The target is a type II toxin-antitoxin system HicA family toxin: MSTSEFIEEVKKLGYKVRWSHKNVSKRKTKIQLFPSGKKQPIAWVFTNEMNSMRSLGVDNDLFELLVTYSLTPINQRGVT

The starting binder is an antibody Fv, with heavy chain (HC) and light chain (LC) each numbered sequentially: VH: EVQLVESGGVVVQPGGSLRLSCAASGFTFSITEMSWVRQAPGKGLEWVSLIGLDPDDTYYADSVKGRFTISRDNSKNSLYLQMSSLRAEDTALYYCASNTELINGVVIFAMGVWGKGTTVTVSS VL: DIQMTQSPSSLSASVGDRVTITCQASQVIDEDLNWYQQKPGKAPKLLIYDASNLHTGVPSRFSGSGSGTDFTFTISSLQPEDIATYYCQQYDNYPLTFGPGTKVDIK

The two are predicted to dock like this:
Amino acid sequence: MSTSEFIEEVKKLGYKVRWSHKNVSKRKTKIQLFPSGKKQPIAWVFTNEMNSMRSLGVDNDLFELLVTYSLTPINQRGVT
Amino acid sequence: EVQLVESGGVVVQPGGSLRLSCAASGFTFSITEMSWVRQAPGKGLEWVSLIGLDPDDTYYADSVKGRFTISRDNSKNSLYLQMSSLRAEDTALYYCASNTELINGVVIFAMGVWGKGTTVTVSS
Amino acid sequence: DIQMTQSPSSLSASVGDRVTITCQASQVIDEDLNWYQQKPGKAPKLLIYDASNLHTGVPSRFSGSGSGTDFTFTISSLQPEDIATYYCQQYDNYPLTFGPGTKVDIK
């Protein structure tokens, strides 16, 4: 699953997405996911790291997308 | 090919309003953060505004806050800049630029795609 | 706001010369710095991202280095087509800011 496919699928589920411009570590690029109308993210993934995601009680559909993307090899996450 | 095309630049009077458009093609617009950058005649580059993937995720230079509104329509692959209360110092060539790019699955925060610009002249 | 300065404001050099341009940020920006080239009458072009990485298709004679507040852009062997104005740009914090530019000419 590419990064662009992941973002499109998350948006289809009704979540808002944000690239993090200012990363705490400056070593990793992350996508933050927000429920509609919420100021706090419910999940995030790192685009340049395997098996690296966080979720806060997300439903099954979102959880499956997070797992699928985070298990995708970095070299397969390119543009589709 | 990857392309950005600006339009809507004209001569307007001080206090007037104008909407700039930017049509994107050749890349996935909906996952790309976008900026407006302007250049006054004979001067350097000035960043004007950025919009994120969420249409409410907007940022502005202090010189344009409250007067300019950035927006996007992903269904039309289009970026907009609504300008109001225009001043002589807003006279510039206005560029549309991408502000994110995916390189081997990594997001970089740089303006990799630029349009040719559209000229706004504010003159009485 | 983060102010960017560049030095020199302009320079003239011969073909084959090594050219060095510096950029300073008013506060620590880590490696959150890009370099752009603008040839006369053209849109800017991204050359270097994140202080030191060449953008796709950029000739290897261009390079960048630095971290924190002090950054250097180098053309190892100046070519006639390198006549342009060069801008640094930080993205560590909003507003995004460009340096004032360095104009490079051939003697």

The site centres on the target strand from Lys16 to Trp19 and the following loop, flanked by helices and other loops. HC Ile31, Glu33, Leu53, Leu102, Val107 and Phe109 gather around target Trp19, while binder aspartates pair with target Lys16, Arg18, Lys22 and Lys26. All structures and binding changes here are computational predictions, not experimental observations. Each variant is compared with the parent, the best design up to that point.

## Variant 1: HC Asp54

Serine in place of HC Asp54, in CDR-H2, is expected to leave binding about the same. Aspartate lies against target Lys16 and forms a salt bridge with it. Serine keeps the packing and trades the bridge for a hydrogen bond to the target Val17 backbone, which may compensate. HC Phe109 also loses contact with target Ser20.

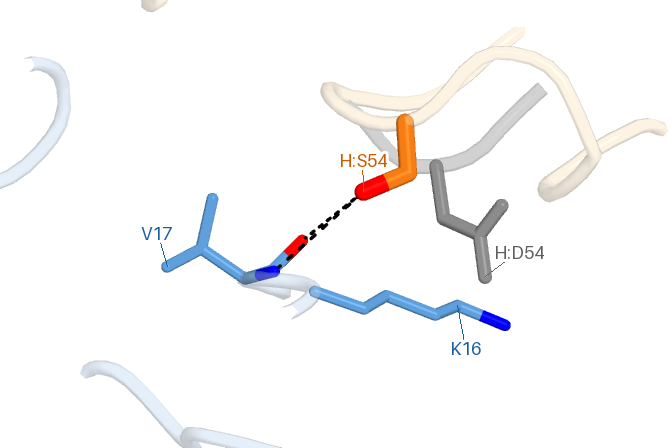
Serine in place of HC Asp54 near target Lys16 and Val17, with the old side chain gray, the new one orange and target residues blue. Dashes in these pictures mark polar contacts in a single prediction; only those that persist from model to model count as bonds in the text.

## Variant 2: HC Asp56

Phenylalanine in place of HC Asp56, in the same loop, is expected to make little difference. The salt bridge to target Lys16 disappears and the ring finds no lasting contact, so that bridge seems dispensable.

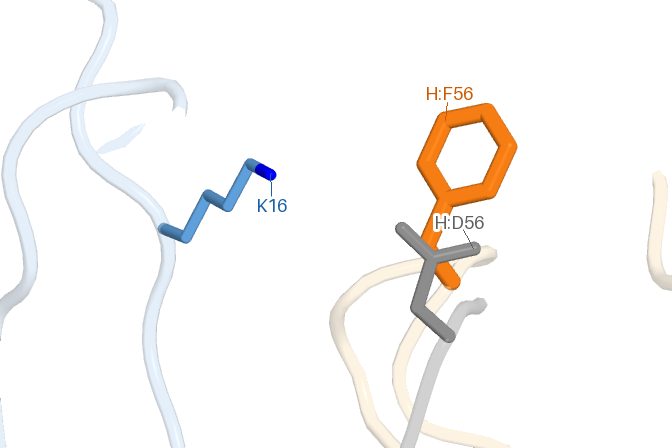
Phenylalanine in place of HC Asp56, with target Lys16.

## Variant 3: HC Leu53

Tyrosine in place of HC Leu53, also in CDR-H2, is expected to hurt badly. Leucine rests on target Val17 and Trp19, a good hydrophobic match. The tyrosine variant has no reliably predicted bound structure, so crowding by the ring is only a guess.

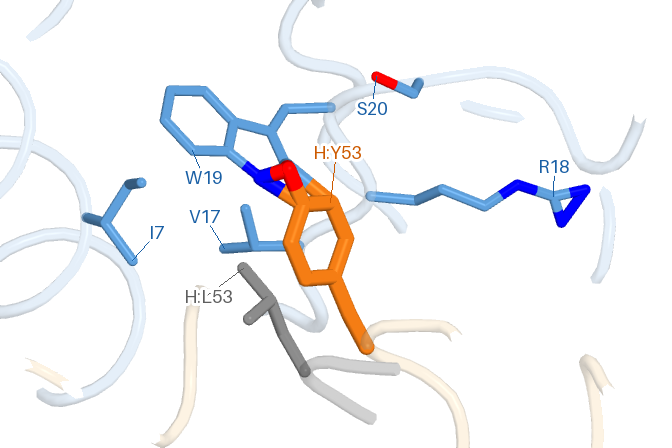
Tyrosine in place of HC Leu53, with target Ile7 and Val17 through Ser20.

## Variant 4: HC Asp56

With tyrosine in place of HC Asp56, no real change is expected. Like phenylalanine, it gives up the bridge to target Lys16 and forms nothing stable, while HC Phe109 slips off target Trp19 and Ser20. The starting design remains the parent.

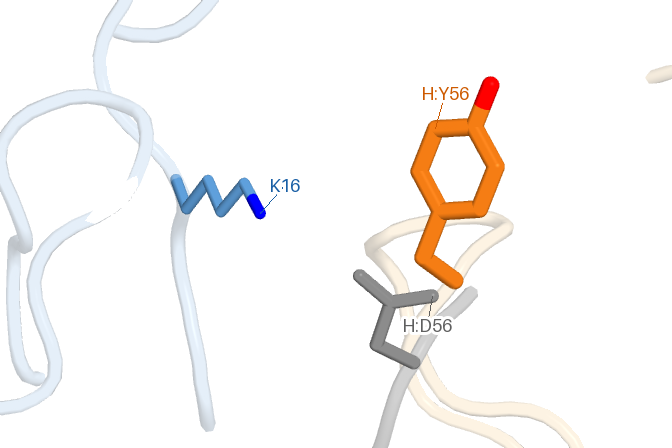
Tyrosine in place of HC Asp56, with target Lys16.

## Variant 5: LC Asp92

Lysine in place of LC Asp92, in CDR-L3, is expected to help. Aspartate forms a salt bridge with target Lys22, whereas lysine only grazes that residue. These contacts do not explain why reversing the charge beside a target lysine is favorable. This variant becomes the parent.

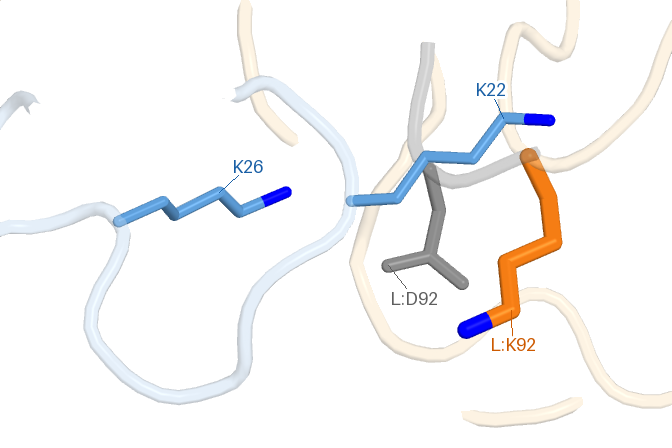
Lysine in place of LC Asp92, with target Lys22 and Lys26.

## Variant 6: HC Phe109

Putting tyrosine in place of HC Phe109, in CDR-H3, is expected to hurt. Either ring sits against target His21, but HC Val106 loses its contact with target Asn48. The added hydroxyl gains no hydrogen bond to the target and may nudge the loop.

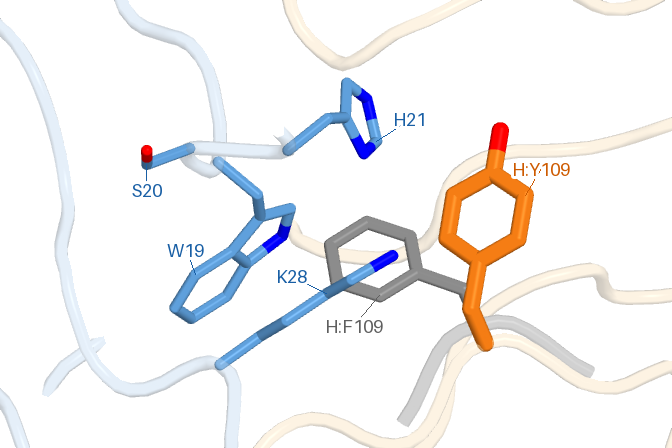
Tyrosine in place of HC Phe109, with target Trp19, Ser20, His21 and Lys28.

## Variant 7: HC Leu53

Glutamine in place of HC Leu53 is expected to hurt severely. No dependable bound arrangement emerges, but a polar amide is plausibly a poor substitute for leucine against target Val17 and Trp19.

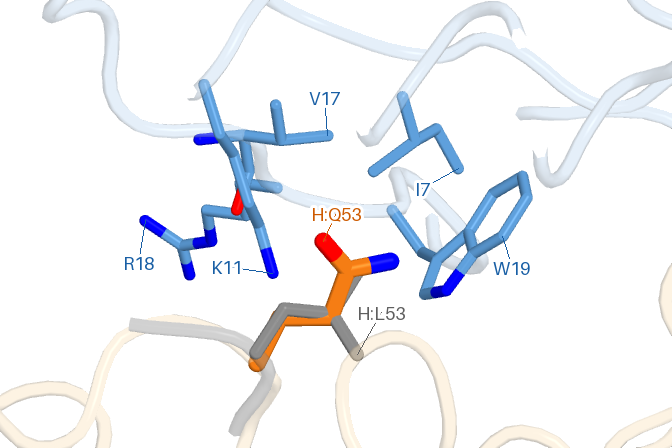
Glutamine in place of HC Leu53, with target Ile7, Lys11, Val17, Arg18 and Trp19.

## Variant 8: HC Leu53

Tyrosine in place of HC Leu53, now alongside LC Lys92, is again expected to hurt greatly. Leucine's fit against target Val17 and Trp19 gives way to an uncertain binding mode, so the LC mutation offers no rescue.

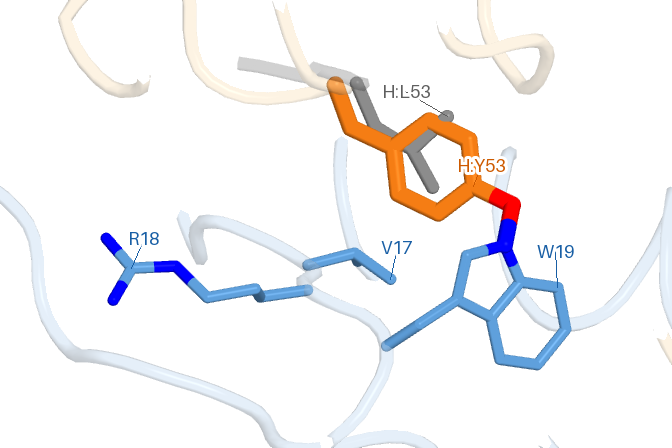
Tyrosine in place of HC Leu53, with target Val17, Arg18 and Trp19.

## Variant 9: HC Gly105

Asparagine in place of HC Gly105, in CDR-H3, is expected to help. Glycine offers only a backbone hydrogen bond to target Thr47. Asparagine keeps it, nestles against target Asn48 and hydrogen-bonds to the backbone of target Ile74 and Gly78. Reaching this unused surface probably accounts for the gain, and the mutation joins LC Lys92 in the parent.

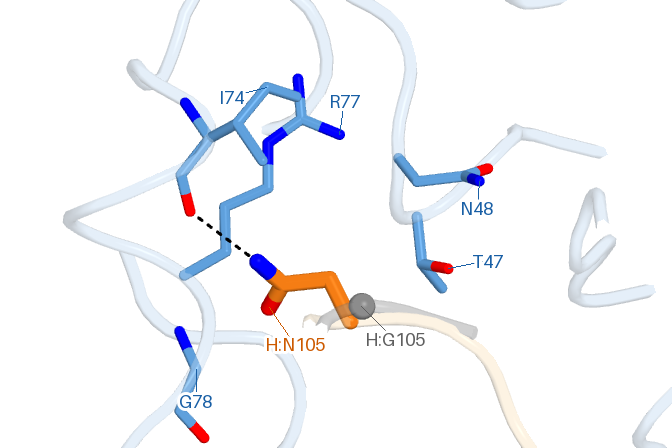
Asparagine in place of HC Gly105, with target Thr47, Asn48, Ile74, Arg77 and Gly78.

## Variant 10: HC Asp54

Glycine in place of HC Asp54 is expected to hurt. Both the packing and the salt bridge with target Lys16 vanish, as does the hydrogen bond from HC Ser30 to target Glu8. Unlike serine, glycine supplies nothing in return, and it may loosen the loop.

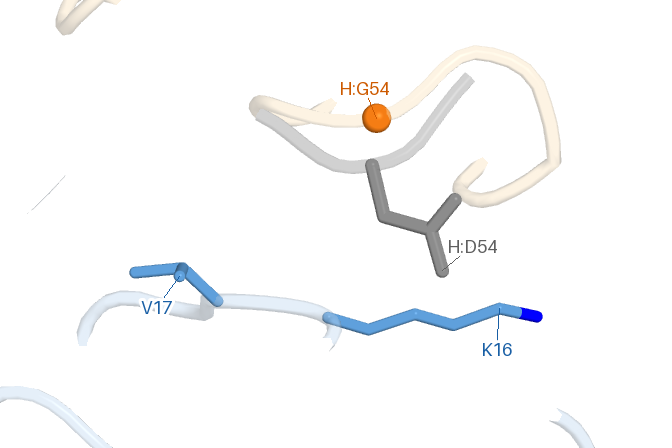
Glycine in place of HC Asp54, with target Lys16 and Val17.

## Variant 11: HC Phe109

With glutamate in place of HC Phe109, binding is expected to suffer. Phenylalanine covers target Trp19 and His21 in this parent. Glutamate instead hydrogen-bonds to His21 and forms a salt bridge with target Lys22, which apparently cannot repay the lost aromatic packing.

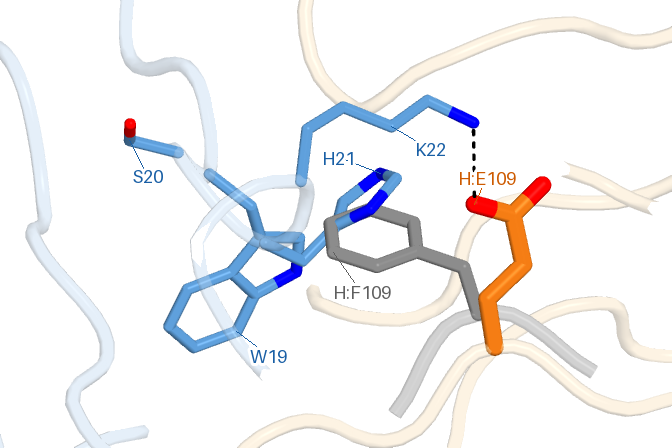
Glutamate in place of HC Phe109, with target Trp19 through Lys22.

## Variant 12: HC Asn105

Tyrosine in place of HC Asn105 is expected to neither help nor hurt. The backbone bond to target Thr47 survives. Asparagine's other contacts give way to packing on target Ile74, Asn75, Arg77 and Gly78, plus a hydrogen bond to the Asn75 backbone. The exchange looks even, and the parent keeps asparagine.

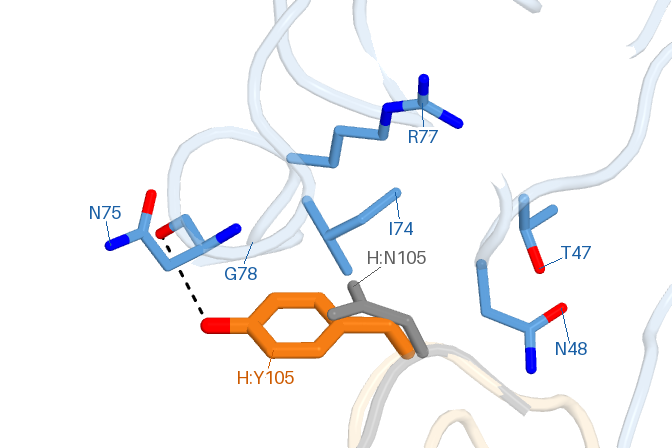
Tyrosine in place of HC Asn105, with target Thr47, Asn48, Ile74, Asn75, Arg77 and Gly78.

## Variant 13: HC Asp54

Phenylalanine in place of HC Asp54 is expected to hurt. The ring lies on target Lys16 and Val17 but offers neither aspartate's salt bridge nor serine's hydrogen bond. Elsewhere, HC Ile31 and Leu102 pick up target Val79, while HC Asn105 loses its bond to target Gly78 and HC Phe109 leaves target Trp19. Taken with serine and glycine, this suggests a preference for a small polar side chain.

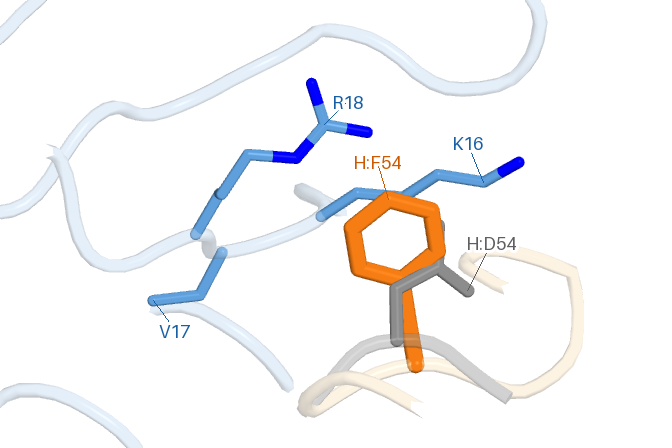
Phenylalanine in place of HC Asp54, with target Lys16, Val17 and Arg18.

## Variant 14: HC Leu53

Phenylalanine in place of HC Leu53 is expected to hurt a great deal. It retains leucine's contacts with target Val17 and Trp19 and reaches target Ile7, while HC Thr100 also meets Trp19. However, the backbone hydrogen bond from HC Ile31 to Trp19 breaks, suggesting that the ring distorts a snug fit.

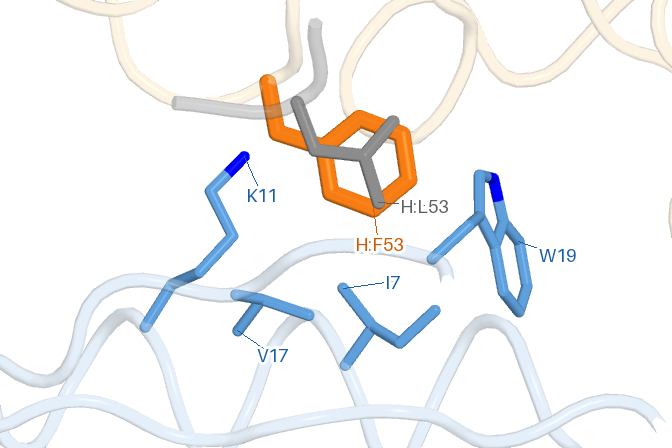
Phenylalanine in place of HC Leu53, with target Ile7, Lys11, Val17 and Trp19.

## Variant 15: HC Leu53

Tryptophan in place of HC Leu53 is expected to hurt sharply. The complex cannot be modelled with confidence. As with the other rings, the space leucine fills beside target Val17 and Trp19 may be too tight.

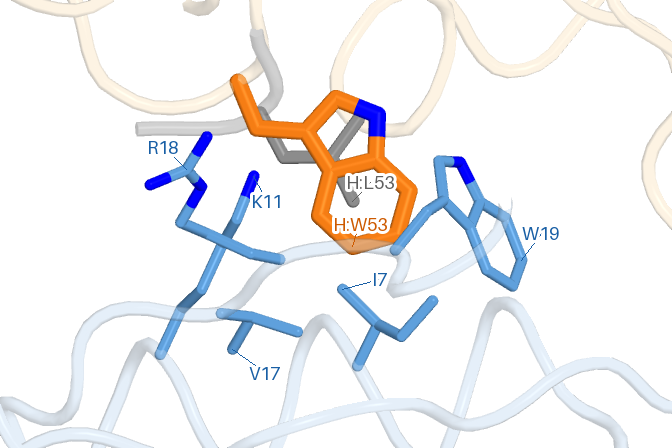
Tryptophan in place of HC Leu53, with target Ile7, Lys11, Val17, Arg18 and Trp19.

## Variant 16: HC-facing CDR-L3, LC Tyr91

Leucine in place of LC Tyr91 is expected to have little effect. Neither residue holds a steady target contact here. HC Ile31 gains packing on target Val79 and HC Glu33 on target His21, while HC Ser30, Asn105 and Phe109 lose contacts with target Lys11, Gly78 and Trp19, respectively. The parent keeps tyrosine.

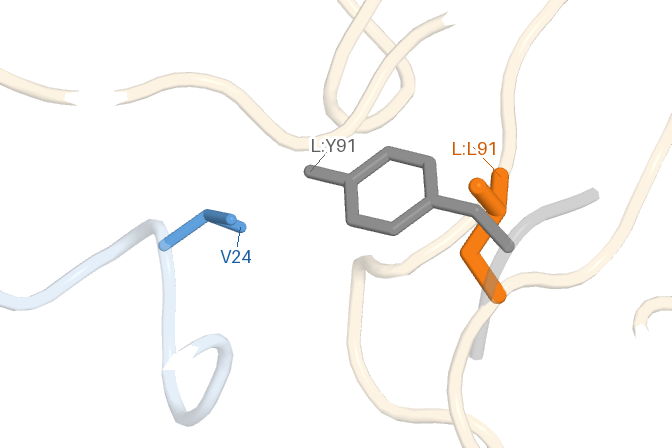
Leucine in place of LC Tyr91, with target Val24.

## Variant 17: HC Gly52

Leucine in place of HC Gly52, in CDR-H2, is expected to help. Glycine makes no lasting contact, whereas leucine leans on target Arg18, whose long aliphatic stem can suit a hydrophobic partner. The salt bridge with target Lys16 passes from HC Asp54 to HC Asp57, and HC Asn105 loses its bond to target Gly78. The new packing is the likeliest source of the gain, and the mutation is kept.

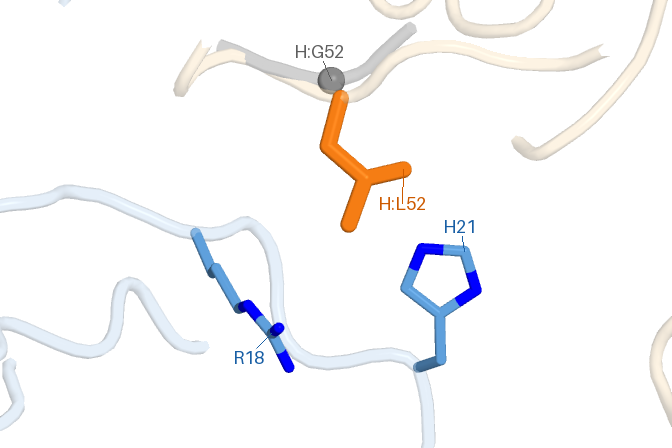
Leucine in place of HC Gly52, with target Arg18 and His21.

## What the target wants

The best design combines LC Lys92, HC Asn105 and HC Leu52, and is predicted to bind far better than the start: VH: EVQLVESGGVVVQPGGSLRLSCAASGFTFSITEMSWVRQAPGKGLEWVSLILLDPDDTYYADSVKGRFTISRDNSKNSLYLQMSSLRAEDTALYYCASNTELINNVVIFAMGVWGKGTTVTVSS VL: DIQMTQSPSSLSASVGDRVTITCQASQVIDEDLNWYQQKPGKAPKLLIYDASNLHTGVPSRFSGSGSGTDFTFTISSLQPEDIATYYCQQYKNYPLTFGPGTKVDIK

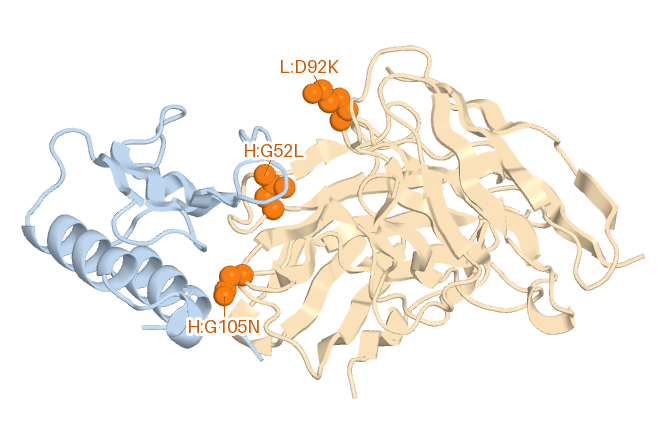
The final complex, with the target pale blue, the binder pale orange and side chains that differ from the start as orange spheres.

The predictions favor close hydrophobic packing along target Val17, Arg18 and Trp19, with leucine at HC positions 52 and 53 and phenylalanine at HC 109 covering target Trp19 and His21. HC Ile31, Glu33, Leu102 and Val107 also surround Trp19, though they are untested. HC 105 benefits from a side chain that reaches the backbone around target Ile74, with asparagine and tyrosine about equal, and HC 54 suits a small polar residue.

Individual salt bridges seem less decisive: HC 56 tolerates aromatic residues, and LC 92 prefers lysine to aspartate for unclear reasons. The final model does retain bridges from HC Asp57 to target Lys16 and Arg18, and from LC Asp32 to target Lys26, which LC Asp50 and Tyr91 now also touch. Above all, the predictions argue against aromatic residues or glutamine at HC 53, followed by glycine or phenylalanine at HC 54 and tyrosine or glutamate at HC 109.